Student: The target is a DUF86 domain-containing protein from Promicromonosporaceae.

Its sequence is: MTPRTGRLLRDLVDHADAASRLVSRGRTAYDADEMLRYAGEDLLIRLGEAVARIDRDDSSFVDQHPDLGLRRLKDARNLVAHGYDVVDPAIVWTILERHLPMVADRVRRLLDGPARPGGA

The starting nanobody is: EVQLVESGGGLVQAGGSLRLSCAASGFTFSNLEMGWYRQAPGKQRVVVASILVFDFTKYANSVKGRFTISRDNAKNTVYLQMNSLKPEDTAVYYCARRGVYRDRRKESWGQGTQVTVSS

Computed backbone of the complex, before any changes:
Amino acid sequence: MTPRTGRLLRDLVDHADAASRLVSRGRTAYDADEMLRYAGEDLLIRLGEAVARIDRDDSSFVDQHPDLGLRRLKDARNLVAHGYDVVDPAIVWTILERHLPMVADRVRRLLDGPARPGGA
Amino acid sequence: EVQLVESGGGLVQAGGSLRLSCAASGFTFSNLEMGWYRQAPGKQRVVVASILVFDFTKYANSVKGRFTISRDNAKNTVYLQMNSLKPEDTAVYYCARRGVYRDRRKESWGQGTQVTVSS
Repeated sequence: MTPRTGRLLRDLVDHADAASRLVSRGRTAYDADEMLRYAGEDLLIRLGEAVARIDRDDSSFVDQHPDLGLRRLKDARNLVAHGYDVVDPAIVWTILERHLPMVADRVRRLLDGPARPGGA
Repeated sequence: EVQLVESGGGLVQAGGSLRLSCAASGFTFSNLEMGWYRQAPGKQRVVVASILVFDFTKYANSVKGRFTISRDNAKNTVYLQMNSLKPEDTAVYYCARRGVYRDRRKESWGQGTQVTVSS
């Protein structure tokens, strides 16, 4: 993995951390507040764009690591195709609450494993 | 190139079942939005069922409980299991890939398969 791809993956993790803070507000708060639902939609877009940057920089990386779930996260942007369909907020919540943490954990393990596991 | 090929249509008596298949080639469609649409004679093409990213599903009210959309990503195939068929379900059924984020030109359609439900 190149250092540039590593930096792009860390950017993705940063967005996943923001999504975790949103989810920590709870489903009741999310359902009651339109602004939290907009933030959830924006986070899906940002996460998908982070994957798209990796895909452009290293076009084989995403397909060579299908177990990370990056392709599905990139494609989740299709849910927020404004102007044609109203996005279902329950679907957005489920992705951020259930699926995204699994992707982020796998990415963190990749970033920590084969390169510079740290020691200082 | 993207190709979508429907199969499994035919003539069936009311109350019967059919399973439609849509084989996709020319793209990897894991978790892309796919759908089944139908067009009855003299009517507009309408959505019947959709399967979304992470395998979320949506159904037209007229088919809920009777139809089930699913997919097998290893085979690049989407299915529509149609149970308890009614004469009103008679239509040409189309498999489609929905447009992707900020690029509706990626929308693709099959040629359709006829489903005829006789009373």

Tutor: All the structures and outcomes we discuss are computed predictions, plausible but not confirmed by measurement.

Student: Numbering each chain sequentially, what do Leu32→Tyr and Val53→Phe do in the binder?

Tutor: Predicted affinity decreases. In the parent, meaning the best design so far, CDR2's Val53 rests against target Asp75, Ala76 and Leu79, while CDR1's Leu32 grazes target Asn78. Aromatic rings may crowd these sites, but the variant cannot be placed reliably.

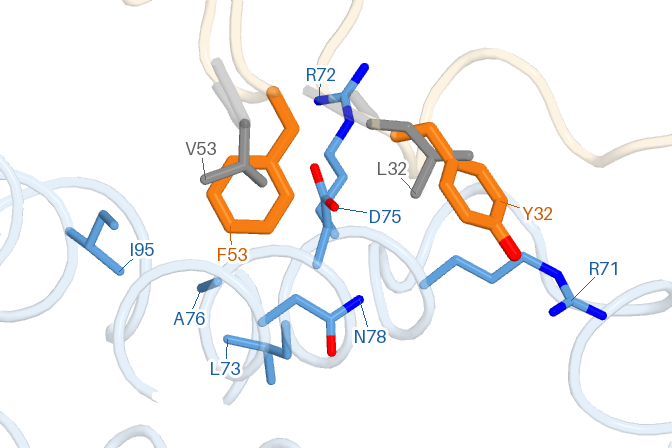
Binder Val53→Phe and Leu32→Tyr near target Asp75, Ala76 and Asn78, with old side chains gray, new ones orange and target residues blue. Here and below, any dashes link polar atoms that lie close in one sampled model; the discussion ignores those that don't recur across predictions.

Student: What about Asn31→Gln with Phe56→Leu?

Tutor: That ranks lower. Binder Asn31 touches target Arg72, and Phe56 covers target Ile91, Thr94 and Ile95. Leucine may cover this largely nonpolar helical patch less fully, though the new contacts are uncertain and either substitution could be responsible.

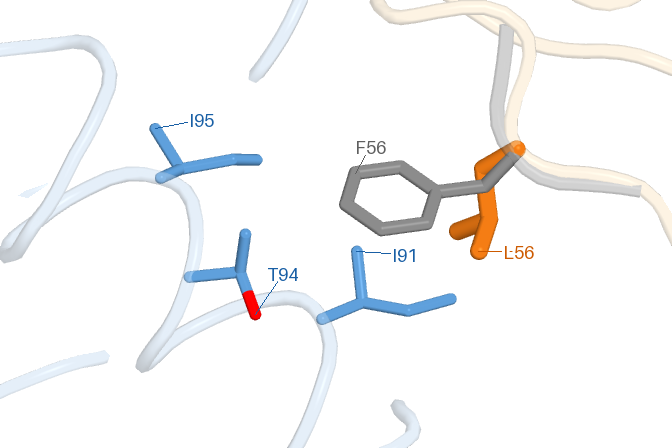
Binder Phe56→Leu, overlaid on the parent's pose, beside target Ile91, Thr94 and Ile95.

Student: And Arg98→Pro with Arg104→Ala, in CDR3?

Tutor: The pair ranks lower. In the parent, Arg98 only brushes target Asp85, and Arg104 has no lasting contact. The variant has no dependable pose; perhaps proline distorts the loop, or the lost positive charge matters.

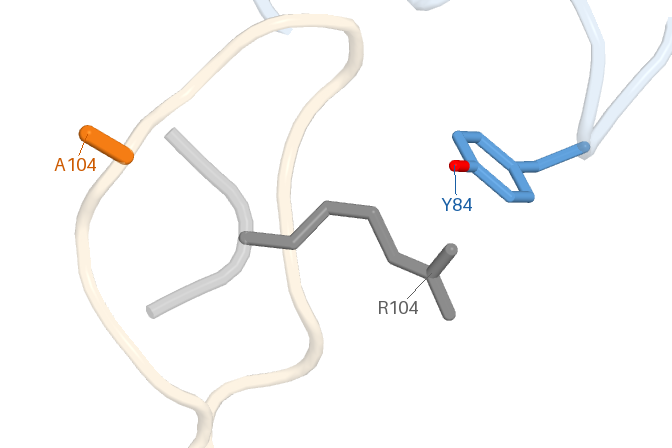
Binder Arg104→Ala, overlaid on the parent's pose, with target Tyr84.

Student: How do Val53→Gln and Phe56→Tyr fare?

Tutor: Predicted affinity decreases sharply. Both add polar groups where the parent meets nonpolar side chains, including target Leu79 and Ile91. Burying such groups without hydrogen-bond partners is costly, a plausible explanation that no trustworthy pose is available to support.

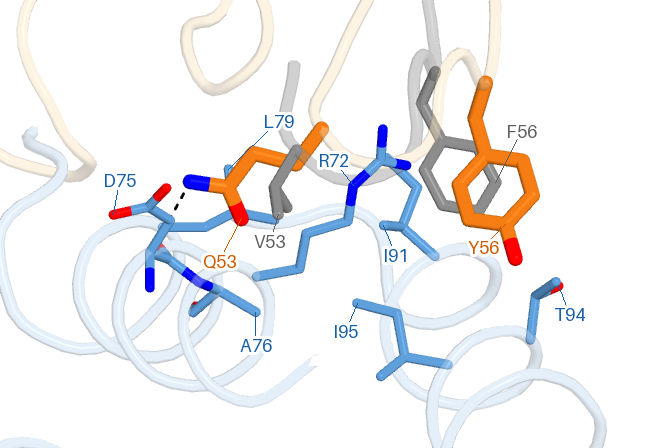
Binder Val53→Gln and Phe56→Tyr with target Asp75, Leu79, Ile91 and Ile95.

Student: What follows from Leu32→Gln and Tyr101→Gly?

Tutor: The design ranks lower. The parent's Tyr101, in CDR3, lies against target Arg77 and hydrogen-bonds through its backbone to target Asn78. Glycine removes the ring and may loosen the loop, while glutamine makes position 32 polar. Where the variant sits is unclear.

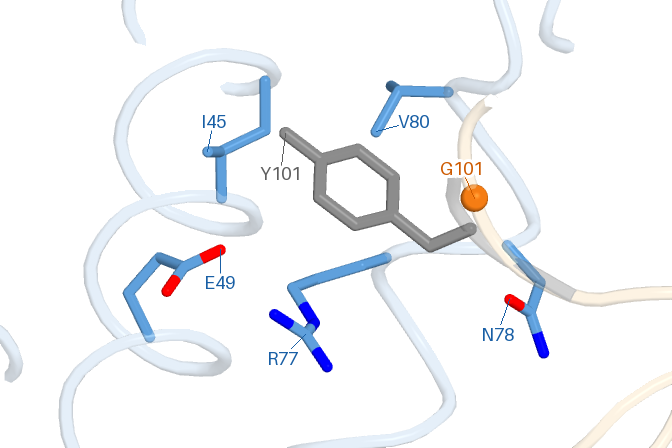
Binder Tyr101→Gly, overlaid on the parent's pose, near target Arg77 and Asn78.

Student: And Leu32→Ile with Tyr101→Trp?

Tutor: This also ranks lower. Both keep their chemical class but change shape, which might disturb the fit around target Arg77 and Asn78. The new contacts remain unresolved.

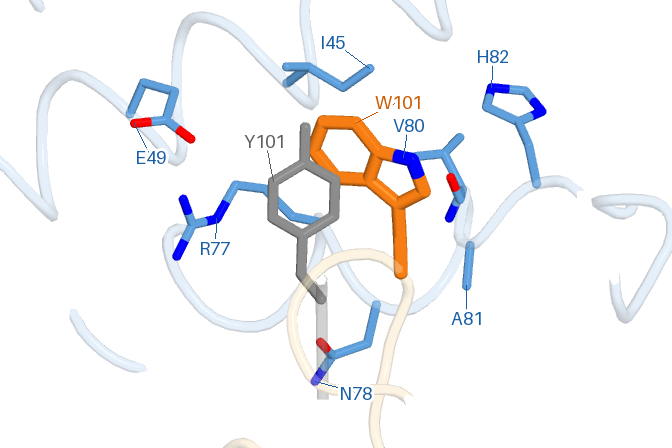
Binder Tyr101→Trp, overlaid on the parent's pose, near target Arg77, Asn78 and His82.

Student: What happens with Leu32→Ala and Lys106→Tyr?

Tutor: Predicted affinity decreases. Alanine shortens a side chain that only skims target Asn78, and CDR3's Lys106 has no steady partner in this parent. With the variant's placement uncertain, the contacts do not explain the decrease.

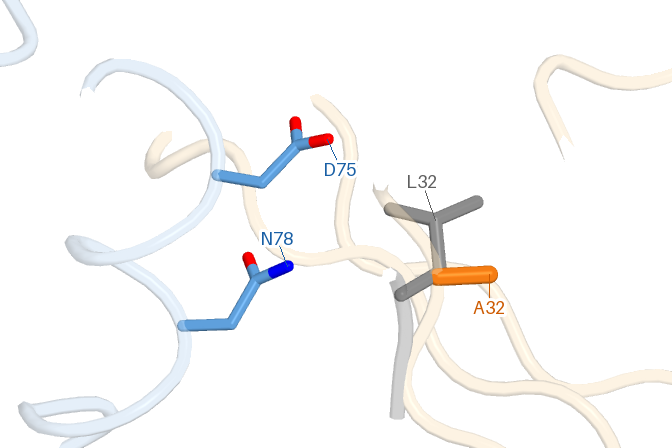
Binder Leu32→Ala, overlaid on the parent's pose, with target Asp75 and Asn78.

Student: How about Val53→Ile with Arg104→Trp?

Tutor: It ranks lower, so the starting design remains the parent. Isoleucine adds a carbon where valine meets target Asp75, Ala76 and Leu79, and tryptophan replaces an arginine with no stable target contact. No clear pose emerges, and their effects cannot be separated.

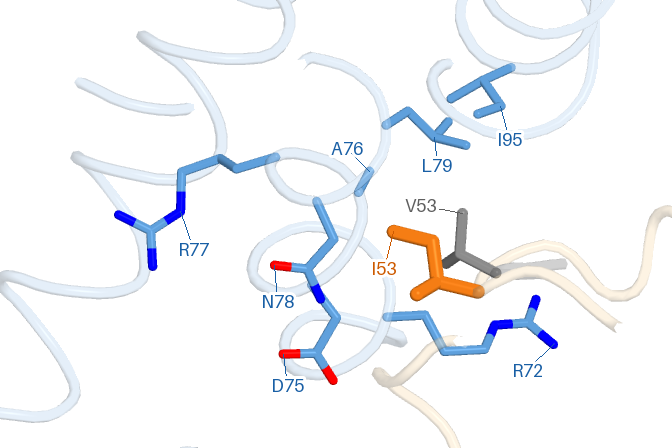
Binder Val53→Ile, overlaid on the parent's pose, with target Asp75, Ala76 and Leu79.

Student: What do Phe29→Asp and Asp103→Asn do?

Tutor: Predicted affinity increases, and this becomes the parent. Binder Asp103 has no steady contact, whereas the neutral Asn103 hydrogen-bonds to target His82. Position 29, in CDR1, lacks a lasting contact either way.

The pose also shifts. Binder Ser30 gains hydrogen bonds to target Asp75 and Asn78, and binder Leu32 settles against that asparagine. Meanwhile binder Asn31, Val53 and Tyr101 lose their packing against target Arg72, Leu79 and Arg77, respectively. The new bonds may outweigh those losses, but neither substitution can take sole credit.

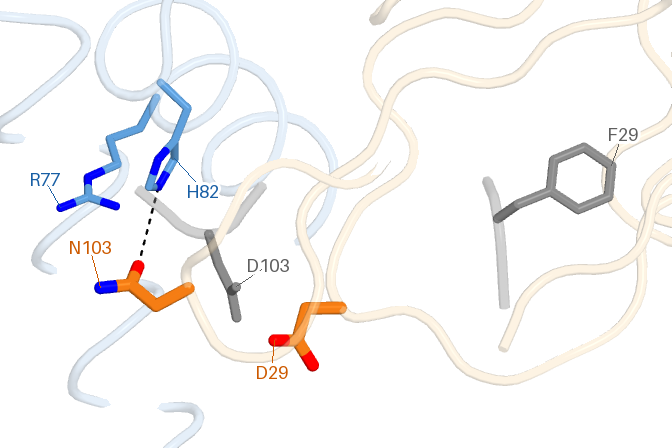
Binder Asp103→Asn and Phe29→Asp with target Arg77 and His82.

Student: From that parent, what about Val53→Ile with Glu107→Arg?

Tutor: The variant ranks lower. The parent's Val53 now meets target Asp75 and Ala76, and CDR3's Glu107 lightly touches target Tyr84. Either the added bulk or the charge reversal could be unfavorable, and the modelled complex is too uncertain to say which.

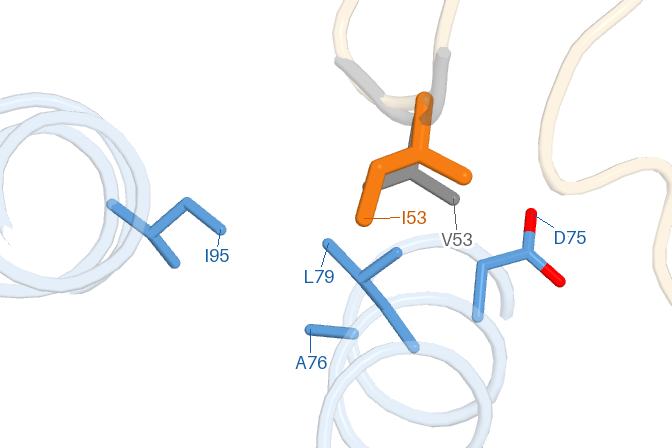
Binder Val53→Ile with target Asp75, Ala76, Leu79 and Ile95.

Student: And Val53→Ile with Lys106→Ile?

Tutor: That ranks far lower. In this parent, the backbone of Lys106 hydrogen-bonds to target Tyr84. Isoleucine branches close to the backbone and might disturb that bond, but no reliable pose shows this, and position 53 changes too.

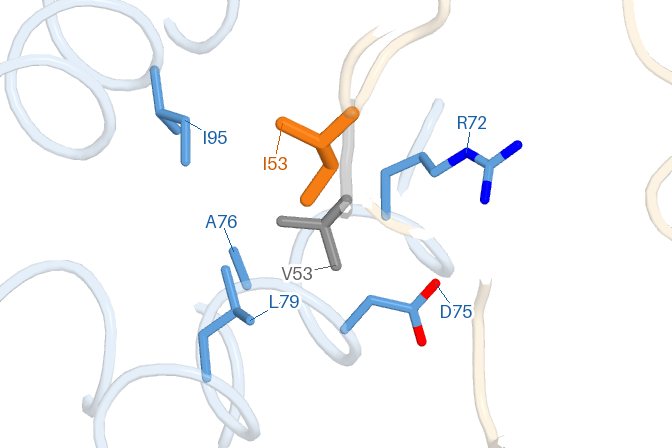
Binder Val53→Ile with target Arg72, Asp75, Ala76 and Leu79.

Student: What comes of Arg98→Ala and Arg105→Leu?

Tutor: Predicted affinity decreases. The parent's Arg98 lies against target Tyr84 and forms a salt bridge with target Asp85; alanine keeps neither contact. Binder Arg105 leans on target His82 and Tyr84 and hydrogen-bonds to the backbone of target Gly83, whereas leucine merely grazes the histidine.

The backbone bonds from binder Gly99 and Lys106 to target Tyr84 also disappear. Binder Ser30 gains packing against target Asn78, and binder Glu33 no longer sits near the like-charged target Asp85, but these apparently do not compensate. The long, charged arginines seem to help hold CDR3 against this target loop.

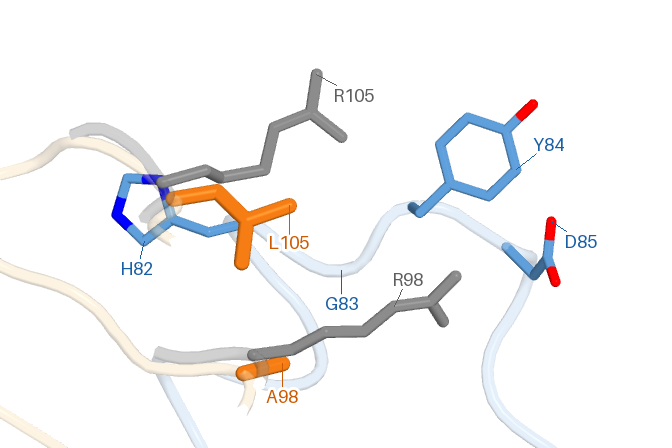
Binder Arg105→Leu and Arg98→Ala with target His82, Gly83, Tyr84 and Asp85.

Student: How does the step with Phe56→Tyr and Glu107→Arg go?

Tutor: It ranks much lower. Tyrosine adds a hydroxyl to the ring covering target Ile91, Thr94 and Ile95, and arginine reverses a charge near target Tyr84. The hydroxyl may suit that nonpolar patch poorly, though the variant's contacts are undetermined.

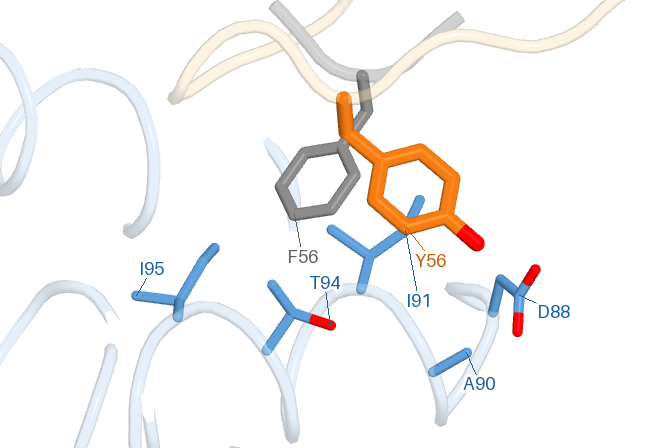
Binder Phe56→Tyr with target Asp88, Ile91, Thr94 and Ile95.

Student: And Phe56→Tyr with Arg98→Gly?

Tutor: Predicted affinity decreases greatly. Besides the added hydroxyl, the binder loses the side chain that pairs with target Asp85, and no convincing pose results. Every variant carrying Tyr56 ranks far lower, which casts suspicion on it without isolating it.

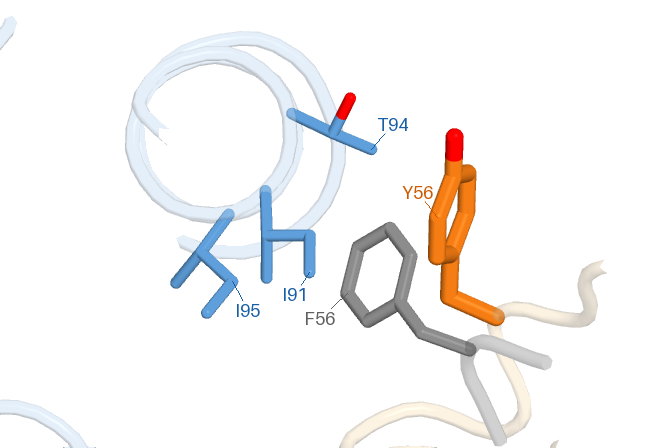
Binder Phe56→Tyr with target Ile91, Thr94 and Ile95.

Student: What about Leu52→Ile with Val53→Ile?

Tutor: This ranks far higher and becomes the parent. Binder position 52 moves its contact from target Leu79 to Ile91, while binder Ile53 keeps target Asp75 and Ala76 and also reaches Leu79. Elsewhere, binder Ser30 gains packing against target Asn78, and binder Asn103 gains a hydrogen bond to target Arg77 and packing against target His82.

Ile53 ranks lower in its earlier pairings, so these neighboring isoleucines may work together to fill the nonpolar surface. Ile52 could also account for the gain by itself.

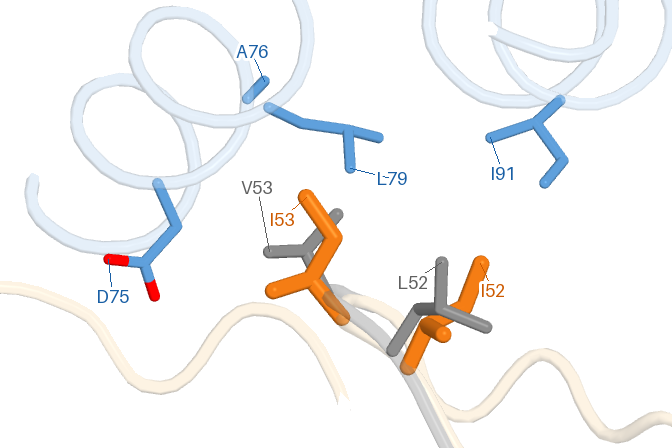
Binder Val53→Ile and Leu52→Ile with target Asp75, Ala76, Leu79 and Ile91.

Student: On that parent, what do Arg104→Thr and Glu107→Met do?

Tutor: Predicted affinity decreases steeply. The parent's Arg104 has no persistent contact and its Glu107 only brushes target Tyr84. Both charges are removed and the variant cannot be positioned with confidence, but the contacts do not explain so large an effect.

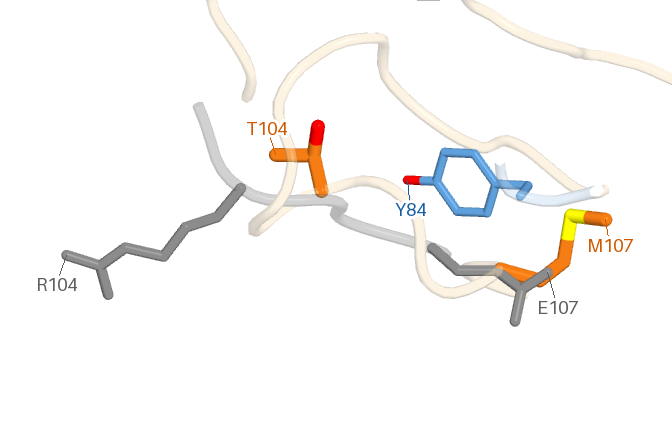
Binder Glu107→Met and Arg104→Thr, overlaid on the parent's pose, with target Tyr84.

Student: And Val100→Leu with Glu107→Ser?

Tutor: The result ranks far lower. Binder Val100 fits against target Asn78 and His82, where leucine may be too long, though the new arrangement is uncertain. Every step replacing binder Glu107 ranks lower, so it may matter more than its slight contact suggests.

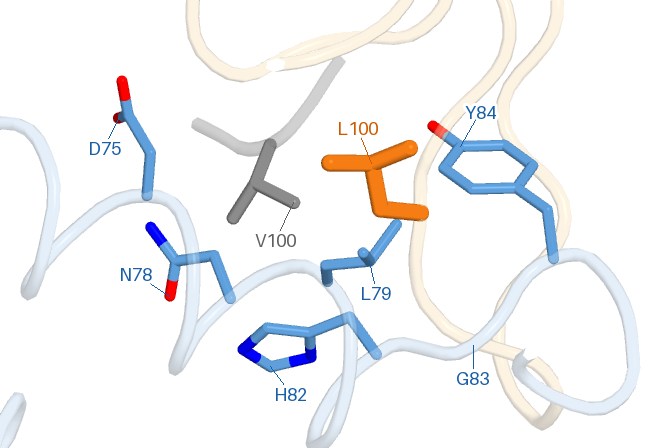
Binder Val100→Leu, overlaid on the parent's pose, with target Asn78, His82 and Tyr84.

Student: What happens with Ile52→Lys and Ile53→Val?

Tutor: There is a large decrease in predicted affinity. Binder Lys52 still touches target Ile91, but Val53 keeps only target Asp75, losing Ala76 and Leu79. Binder Val100 loses its packing against target Asn78, and binder Asn103 its bond to target Arg77. A charge beside a nonpolar patch, together with a shorter neighbor, probably loosens the fit.

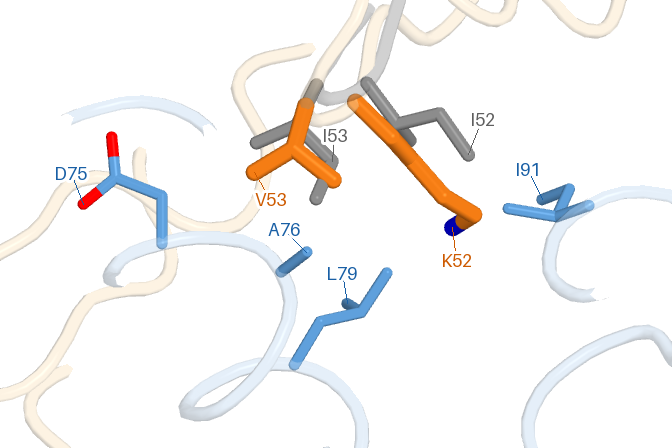
Binder Ile53→Val and Ile52→Lys with target Asp75, Ala76, Leu79 and Ile91.

Student: Which design is best overall?

Tutor: The one carrying Phe29→Asp, Leu52→Ile, Val53→Ile and Asp103→Asn. It ranks far higher than the start, and its interface is predicted with moderate confidence.

Its sequence is: EVQLVESGGGLVQAGGSLRLSCAASGFTDSNLEMGWYRQAPGKQRVVVASIIIFDFTKYANSVKGRFTISRDNAKNTVYLQMNSLKPEDTAVYYCARRGVYRNRRKESWGQGTQVTVSS

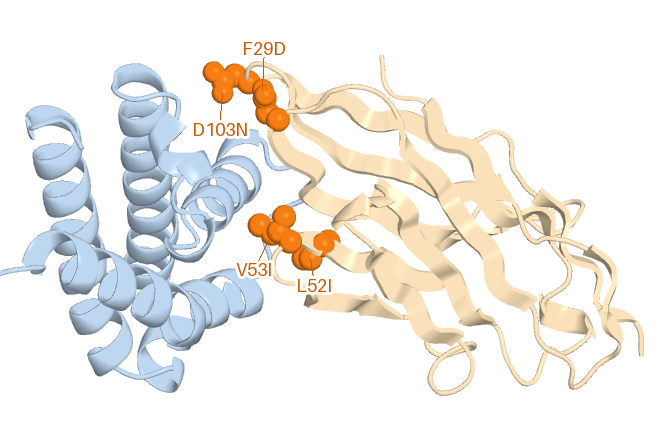
The whole final complex, with the target pale blue, the binder pale orange and side chains that differ from the start as orange spheres.

Student: So what does this target want from a binder?

Tutor: The predictions favor a nonpolar CDR2 against the target's helices: Ile52 on target Ile91; Ile53 on target Asp75, Ala76 and Leu79; Phe54 on target Arg72, Ile95 and His99; and Phe56 on target Ile91 and Thr94. In CDR1, the small, polar Ser30 bonds to target Asp75 and Asn78, with Leu32 packing alongside.

In CDR3 they favor a compact Val100, a neutral Asn103 bonding to target Arg77 and His82, and arginines at 98 and 105 against the target loop from His82 to Asp85. The backbones of binder Gly99 and Lys106 add hydrogen bonds to target Tyr84.

They disfavor polar or charged side chains at binder positions 52, 53 and 56, removing those arginines, and replacing Glu107. Because all the substitutions come in pairs, each preference at a single position remains an inference.